# Antibody Fv edits at the surface of a bacterial helix-turn-helix protein

The starting design is an antibody Fv modelled against a bacterial helix-turn-helix domain-containing protein, with both of its chains in contact. All structures and binding effects described here are computed, and none is measured.

Target: MSQMQHDEDNHTEGLLTPGEVASLFRVDPKTVTRWARAGKLSSIRTLGGHRRYRESEIRAALSEPPTPAPPGD

Starting design: VH: EVQLVQSGAEVKKPGESLKISCKGSGYNVQYYWLGWVRQMPGKGLEWMGMIYPSDDDKRYSPSFQGQVTISADKSITTAYLQWSSLKASDTAMYYCARLLNPYRRDTDNPWGQGTLVTVSS VL: DIVMTQTPLSSPVTLGQPASISCRSSQSLVDAFGVILLSWLQQRPGQPPRLLIYKASTRASGVPDRFSGSGAGTDFTLKISRVEAEDVGVYYCMQDLSITVTFGGGTKVEIK

Co-folded model of the target and the binder:
């Protein structure tokens, strides 16, 4: 299987908006953005600069306790 | 065993302050939403709000925003519901409950035994 | 807030006969992963509520199989196939989608 086909399969995973992620965790969308800035979630940016989150990462995070917000936020 | 144990019944007069408690045990209290629910005599359940103790994130029902304060002390695994000035209409049973998270292995929804608050002159 | 409408208000039932309780939500209760965030609670006289059903149709641990939940979208049903004396109490539907929680008005099940 070529490298290009494998990469395309990985890129077809569903993406969630910050609002959708916030709803799942019952937090403010700004909290989700703070988590992404702190490196606690990986995010992908659209061409318009909006953050998106991989479904697989969010599902895994929901199964485990979320990382606490950094002190001083 | 997961447990939520609430403070005892209260008899108060209008205008007095009150803080009731809900102590969790048998699970990691700081990583679960804990909610407060009011049940007025002979009435249904009303969600008041909830707290995520790990980061002190709070949500209030619009009907209760500004009417009560929800807080937690992680070091003693205890959540609180507080009034600065009670009214006779605050007479009710108050429950705490850990909100269900369907994505975790522990899908239990434990409720405290309730705290009866009676406010009368 | 999501409005939860329960019917009937009261359900007097002959012992051993079925009971059926309806709950309708003002909007979909499905989260971003397709999970239905609809629960049913039972409150026996003098007791705190307890969970019976979550995700619309999944029985909680220790709940007898005479209790079943169904529904999708905005229309949900709790059924008790054969009502027993211990089933007397008030039943509530509950949603906890996103940052709000709301309950139905409750249905009182009683033996006639």
């Amino acid at each position: 299987m070529s490298q290009m086909q494998h990469d395309e399969d990985n890129h077809t995973e569903g993406l969630l908006t910050p609002g959708e992620v916030a709803s799942l965790f019952r937090v403010d969308p700004k909290t989700v953005t703070r988590w992404a800035r702190a490196g606690k979630l990986s995010s992908i940016r659209t061409l318009g600069g909006h953050r998106r989150y991989r479904e697989s990462e969010i599902r895994a995070a929901l199964s485990e306790p979320p990382t606490p917000a950094p002190p001083g936020d | 065993e997961v447990q939520l144990v609430q403070s005892g019944a209260e008899v108060k007069k209008p205008g007095e302050s009150l803080k009731i408690s809900c102590k969790g045990s048998g699970y990691n209290v700081q990583y679960y939403w804990l909610g407060w629910v009011r049940q007025m005599p002979g009435k249904g359940l009303e969600w008041m709000g909830m707290i995520y103790p790990s980061d002190d994130d709070k949500r209030y029902s619009p009907s209760f925003q500004g009417q009560v304060t929800i807080s937690a002390d992680k070091s003693i695994t205890t959540a609180y519901l507080q009034w600065s000035s009670l009214k006779a209409s605050d007479t009710a049973m108050y429950y705490c409950a850990r909100l269900l998270n369907p994505y975790r292995r522990d899908t239990d929804n434990p409720w405290g035994q309730g705290t009866l608050v009676t406010v009368s002159s | 807030d999501i409005v939860m409408t329960q019917t009937p208000l009261s359900s007097p039932v002959t012992l051993g006969q079925p009971a059926s309780i309806s709950c309708r939500s003002s909007q979909s209760l499905v989260d971003a992963f397709g999970v239905i965030l609809l629960s049913w609670l039972q409150q026996r006289p003098g007791q705190p509520p307890r969970l019976l059903i979550y995700k619309a149709s999944t029985r909680a641990s220790g709940v007898p199989d005479r209790f079943s939940g169904s529904g999708a979208g905005t229309d949900f049903t709790l059924k008790i196939s054969r009502v027993e004396a211990e089933d007397v109490g008030v039943y509530y539907c509950m949603q906890d989608l996103s940052i709000t929680v709301t309950f139905g008005g409750g249905t009182k099940v009683e033996i006639k």

Numbering is sequential along each chain. Target R26, in a loop, is surrounded by heavy-chain W33, M50 and L99 and light-chain I99, and forms a salt bridge with light-chain D96. CDR-L1 lies against helical target residues including E20, L24 and E55, while CDR-H3 reaches target L62, S63 and P65. Each step edits the best design so far, called the reference, and is compared with it.

## Step 1. Heavy-chain Y103K and light-chain S98F

Heavy-chain Y103 in CDR-H3 rests against target L24 and L62 and makes a backbone hydrogen bond to S63. Light-chain S98 in CDR-L3 has no persistent contact. The double mutant is predicted to bind far less avidly than the reference and is discarded. It cannot be placed reliably on the target. Lysine may be a poor substitute for a ring lying against leucines, but either edit could be responsible.

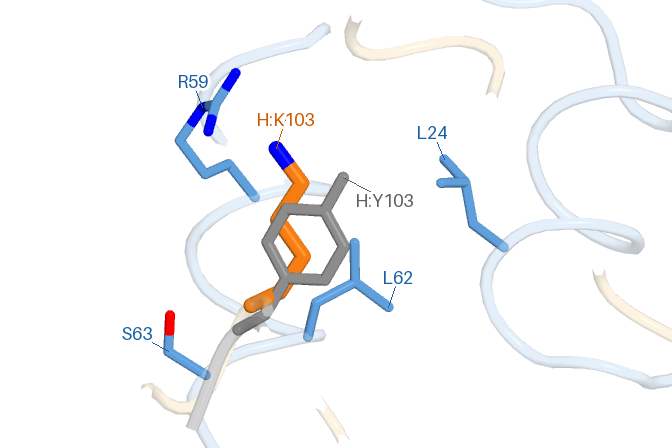
Heavy-chain Y103K is overlaid on the earlier pose, with the old side chain gray, the new one orange and target L24, R59, L62 and S63 blue. Here and below, any dashes link polar atoms that lie close in one sampled model; only those that persist from model to model count as bonds in the text.

## Step 2. Heavy-chain Y52V with light-chain D31W and A32F

Heavy-chain Y52 in CDR-H2 grazes target P66. In CDR-L1, light-chain D31 meets target L24 and light-chain A32 meets target E20. Together, the edits seem highly unfavorable to predicted binding and are dropped. No dependable pose emerges. Adjacent bulky rings may crowd the target helix, although their effect is not separated from the loss of the tyrosine.

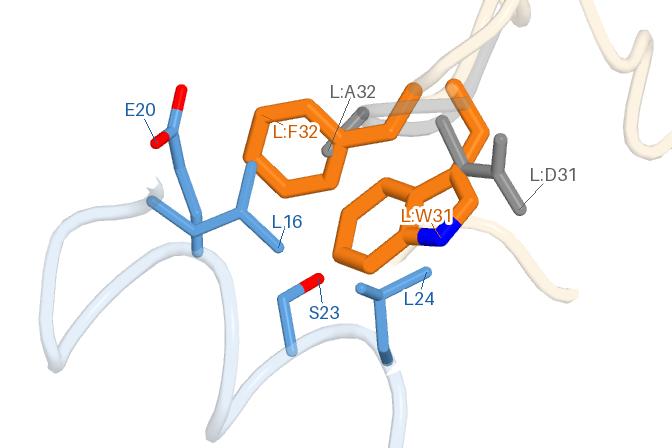
Light-chain D31W and A32F are overlaid on the earlier pose beside target L16, E20, S23 and L24.

## Step 3. Light-chain F33L and L97V

Light-chain F33 in CDR-L1 contacts target L16, L24, E55, I58, R59 and L62, whereas light-chain L97 in CDR-L3 has no steady partner. Under these edits, predicted affinity goes up, and the mutant becomes the reference.

The new leucine gives up target I58 and L62 but adds a backbone hydrogen bond to R59, and the valine backbone bonds to target S23. A smaller hydrophobic side chain may let CDR-L1 settle more comfortably, though this step alone cannot assign the credit.

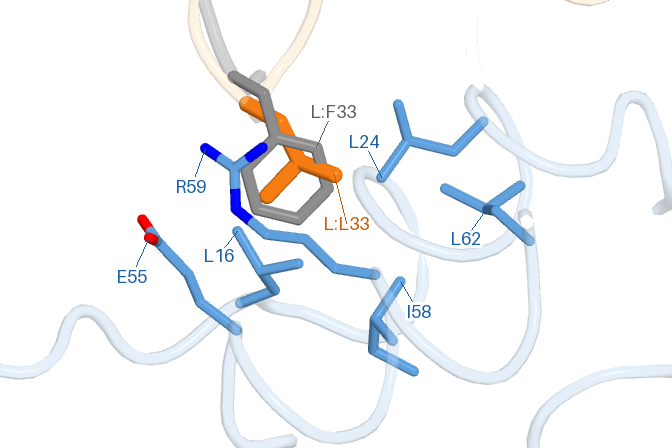
Light-chain F33L is shown among target L16, L24, E55, I58, R59 and L62.

## Step 4. Heavy-chain N101S and Y103K

Both CDR-H3 residues meet target L62, the asparagine only marginally. The mutant is expected to bind much more weakly than the reference and is not kept. Its placement is uncertain. Heavy-chain Y103K is shared with step 1, suggesting that a charge beside this nonpolar target residue is costly.

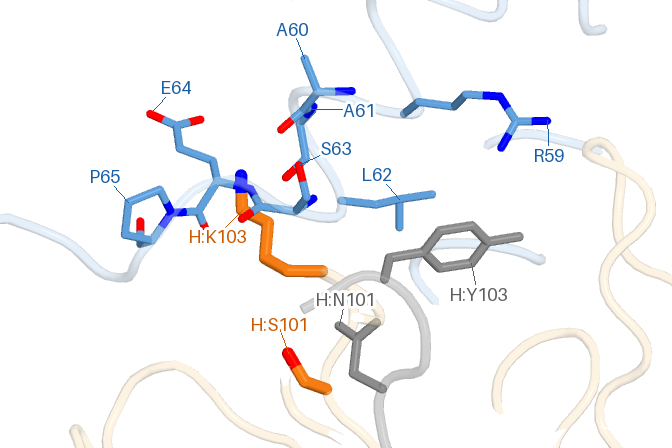
Heavy-chain N101S and Y103K are overlaid on the earlier pose along target R59 to P65.

## Step 5. Heavy-chain N28G, Y31I and Y103R

In CDR-H1, heavy-chain N28 brushes target T67, and heavy-chain Y31 lies against target P66 and T67. Heavy-chain Y103 covers target L62. The combination appears strongly unfavorable to modelled binding, so the reference stands. New contacts cannot be assigned with confidence. Arginine, like lysine, puts a flexible cation in place of the ring at position 103, a plausible but unisolated cause.

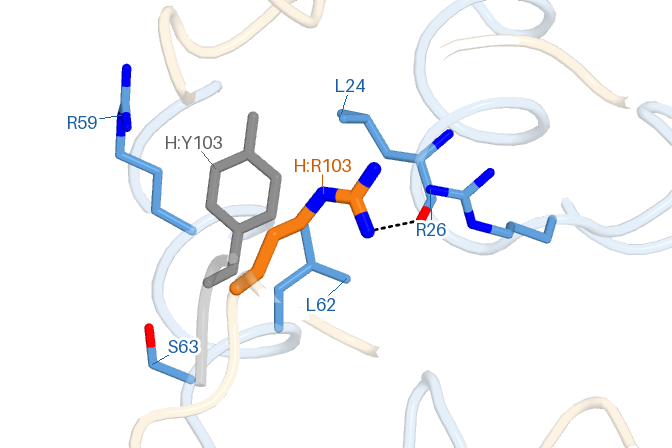
Heavy-chain Y103R is shown with target L24, R26, R59, L62 and S63.

## Step 6. Heavy-chain Y31S

This edit removes the CDR-H1 ring that lies against target P66 and T67. Computed affinity holds about steady, and the reference is retained. Serine keeps only the contact with target P66, so the larger footprint of tyrosine on this proline-rich loop probably contributes little.

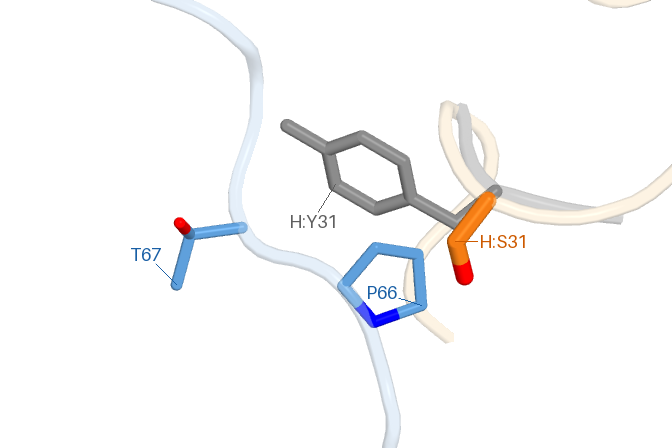
Heavy-chain Y31S is shown beside target P66 and T67.

## Step 7. Heavy-chain Y31Q and Y103A

The first tyrosine contacts target P66 and T67, and the second contacts target L62. The mutant is predicted to bind far less avidly than the reference and is set aside. It has no trustworthy pose. Because heavy-chain position 31 tolerates serine, suspicion falls on Y103A. Alanine carries no charge, so losing the ring may be harmful in itself.

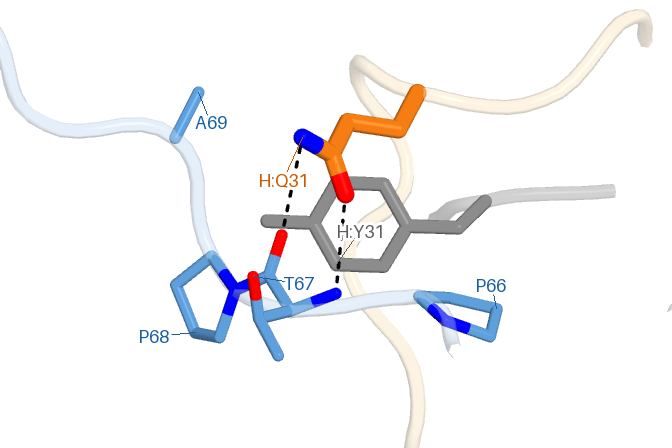
Heavy-chain Y31Q is shown with target P66, T67, P68 and A69.

## Step 8. Heavy-chain N101T and R104I with light-chain D96E

In CDR-H3, heavy-chain N101 skims target L62 and heavy-chain R104 leans on target S63. Light-chain D96 in CDR-L3 holds target R26 through packing, a salt bridge and a backbone hydrogen bond. Placed in the reference, the edits seem very unfavorable to predicted binding and are rejected. The pose is unresolved. Glutamate preserves the charge, but its extra length could disturb the pairing with target R26. Either CDR-H3 edit could also explain the loss.

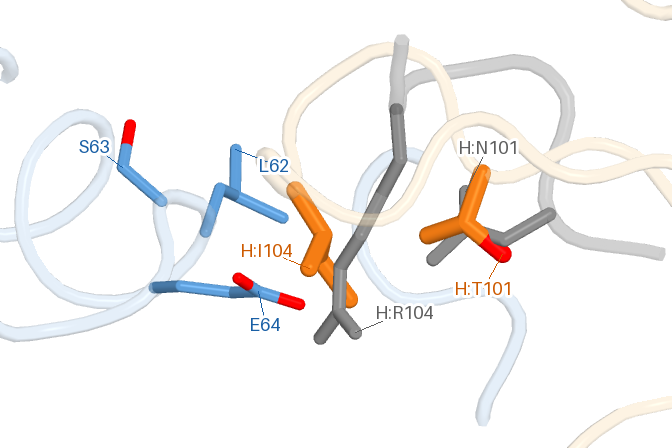
Heavy-chain N101T and R104I are shown near target L62, S63 and E64.

## Step 9. Light-chain L33F

This reversal replaces the leucine that touches target L16, L24, E55 and R59, leaving light-chain V97 in place. Modelled affinity goes down, so leucine stays.

Phenylalanine regains target I58 and L62 but loses the backbone hydrogen bond to R59. Elsewhere, light-chain contacts with target E20 and S23 are lost and heavy-chain M50 leaves target R26, while CDR-H2 gains polar links to target R34 and D28. The comparison isolates a preference for leucine, perhaps because the larger ring prevents neighboring residues from seating well.

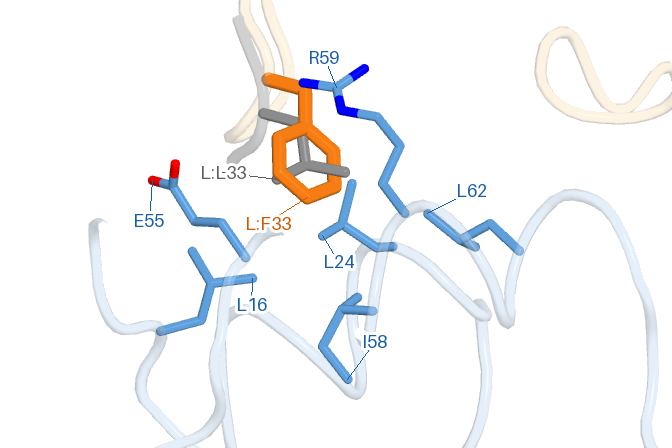
Light-chain L33F is shown among target L16, L24, E55, I58, R59 and L62.

## Step 10. Heavy-chain Y31T, Y32F and Y103D

Heavy-chain Y31 meets target P66 and T67, its CDR-H1 neighbor Y32 has no stable contact, and heavy-chain Y103 meets target L62. The mutant is expected to bind far more weakly than the reference and is discarded. No reliable arrangement is found. Variants with either charge at position 103 fare poorly, consistent with a need for aromatic packing there.

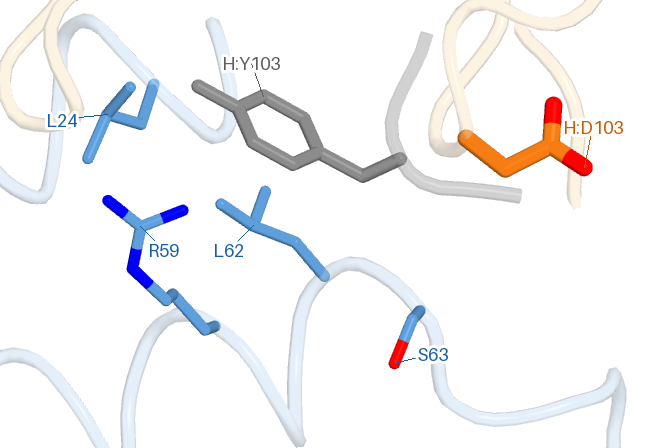
Heavy-chain Y103D is overlaid on the earlier pose with target L24, R59, L62 and S63.

## Step 11. Heavy-chain Y31H

A smaller, more polar ring replaces the tyrosine against target P66 and T67. The edit seems largely inconsequential for predicted binding and is not carried forward. Histidine makes no lasting contact, which strengthens the inference that this side chain is dispensable.

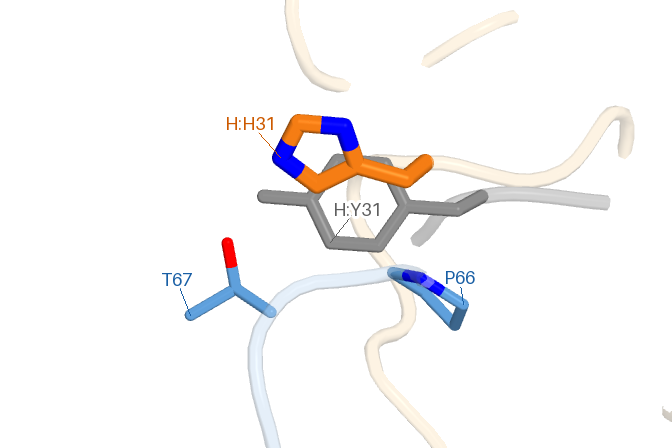
Heavy-chain Y31H is shown beside target P66 and T67.

## Step 12. Heavy-chain W33Q

This CDR-H1 tryptophan lies against target R26 and hydrogen-bonds to the backbone of F25. Under the edit, predicted affinity rises, giving a new reference.

Glutamine preserves those interactions and also bonds to the backbone of target R26. Its slender amide can both donate and accept hydrogen bonds, which probably suits the exposed loop backbone. Heavy-chain Y52 gains contact with target V27 and W35, and heavy-chain D55 with target T31. Hydrogen bonds from heavy-chain R59 to target R26 and from light-chain V97 to target S23 are lost.

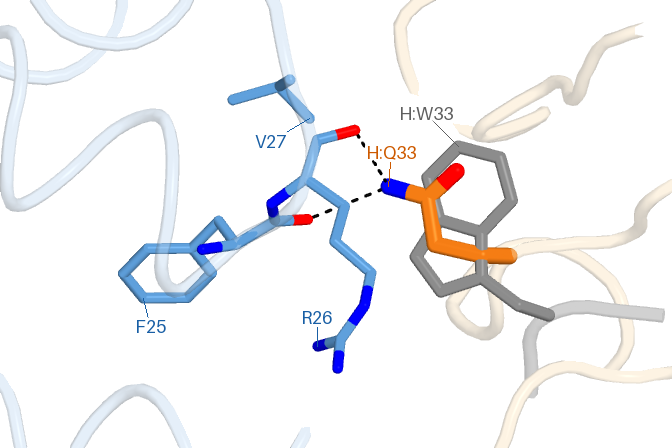
Heavy-chain W33Q is shown with target F25, R26 and V27.

## Step 13. Heavy-chain S54G and D55E with light-chain L37M

In CDR-H2, heavy-chain S54 has no steady contact, while D55 touches target T31, hydrogen-bonds to W35 and forms a salt bridge with R34. Light-chain L37 in CDR-L1 grazes target R26. The mutant is predicted to bind more avidly than the reference and replaces it.

Glutamate keeps the partners of aspartate, glycine just reaches target P68, and methionine remains marginal. Heavy-chain Q30, D57 and L100 gain interactions with target P68, D28 and R26, respectively, while heavy-chain Y52 and N101 lose theirs with target W35 and L62. A more flexible turn and a longer acid may ease the fit, but the local contacts change too little to explain the gain or credit any one edit.

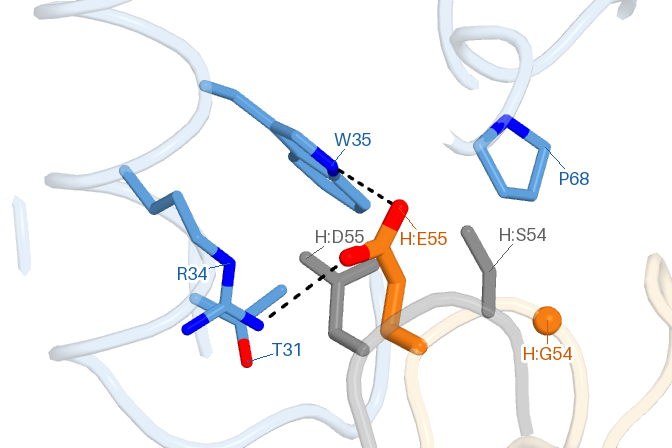
Heavy-chain S54G and D55E are shown with target T31, R34, W35 and P68.

## Step 14. Light-chain A32W

This CDR-L1 alanine sits against helical target residues E20 and L24. Tryptophan appears highly unfavorable to computed binding, and alanine is retained.

The indole keeps both partners and adds a hydrogen bond to target S23. Other contacts also form, but heavy-chain M50 and L100 lose interactions with target R26, and heavy-chain D57 loses its packing against target D28. Bulk here may unsettle the central interface, which would also fit the phenylalanine in step 2.

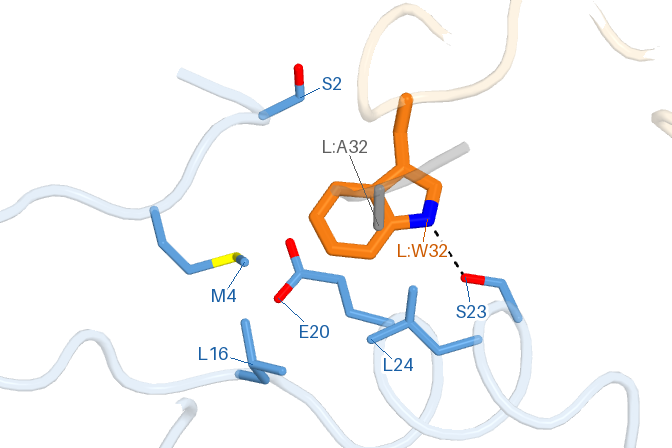
Light-chain A32W is shown with target residues including L16, E20, S23 and L24.

## Step 15. Heavy-chain Y31S and light-chain I99P

Heavy-chain Y31 now contacts target P65, T67 and P68, and light-chain I99 in CDR-L3 brushes target S23. Expected affinity is essentially unchanged, and the reference stands. Serine only skims target P65, proline has no persistent partner, and heavy-chain Y52 regains target W35. Both edited side chains seem peripheral.

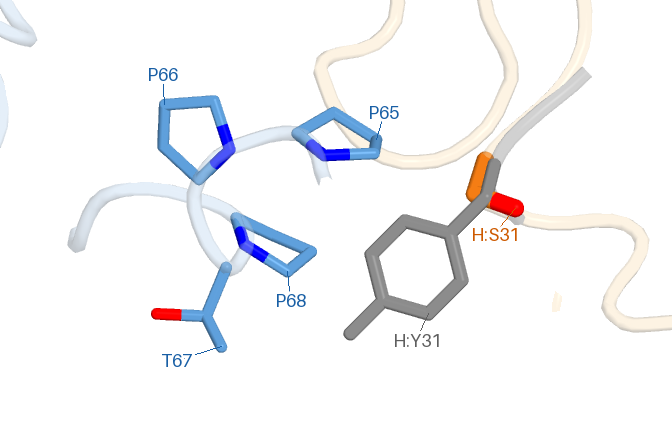
Heavy-chain Y31S is shown along target P65 to P68.

## Step 16. Heavy-chain D57W, L100Q and Y103M

Heavy-chain D57 in CDR-H2 lies against target V27 and D28, hydrogen-bonding to the D28 backbone and to T31. In CDR-H3, the L100 backbone bonds to target R26, and Y103 covers target L62. The mutant is predicted to bind far less avidly than the reference and is dropped.

The pose shifts. Tryptophan touches target R26 and V27 without the hydrogen bonds of aspartate, glutamine has no steady contact, and methionine scarcely reaches target L62. Lost polar anchoring and poorer packing may both contribute.

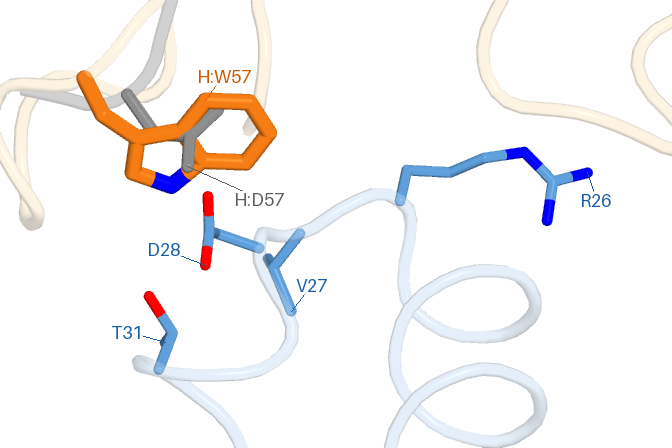
Heavy-chain D57W is shown with target R26, V27, D28 and T31, with the old binder overlaid on the new pose.

## The resulting design

The best design comes from step 13 and carries heavy-chain W33Q, S54G and D55E with light-chain F33L, L37M and L97V. Its predicted binding is far better than that of the starting design, with moderate confidence in the modelled interface.

Final design: VH: EVQLVQSGAEVKKPGESLKISCKGSGYNVQYYQLGWVRQMPGKGLEWMGMIYPGEDDKRYSPSFQGQVTISADKSITTAYLQWSSLKASDTAMYYCARLLNPYRRDTDNPWGQGTLVTVSS VL: DIVMTQTPLSSPVTLGQPASISCRSSQSLVDALGVIMLSWLQQRPGQPPRLLIYKASTRASGVPDRFSGSGAGTDFTLKISRVEAEDVGVYYCMQDVSITVTFGGGTKVEIK

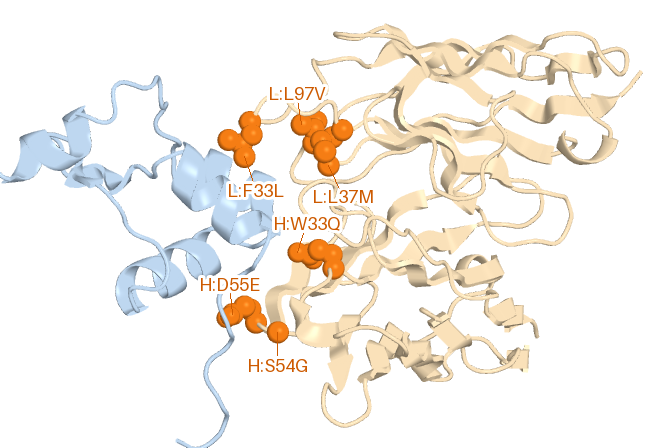
The final complex is shown with the target pale blue, the binder pale orange and the side chains that differ from the start as orange spheres.

## What the predictions favor

The predictions favor an interface centered on target R26, with light-chain D96 pairing with its charge, heavy-chain M50 and L99 packing around it, and glutamine at heavy-chain position 33 bonding to the loop backbone. Acids at heavy-chain positions 55 and 57 extend this polar network to target D28, T31, R34 and W35, although their separate contributions are untested.

Against the target helices, leucine is preferred to phenylalanine at light-chain position 33, and a small residue to a bulky ring at position 32, even when the ring adds contacts. Tyrosine is best kept at heavy-chain position 103, over target L62: every variant replacing it fares far worse, though always alongside other edits. Heavy-chain position 31 accepts serine or histidine with little effect. The main changes to avoid are added bulk in CDR-L1, loss of that CDR-H3 ring and disruption of the polar contacts around target R26.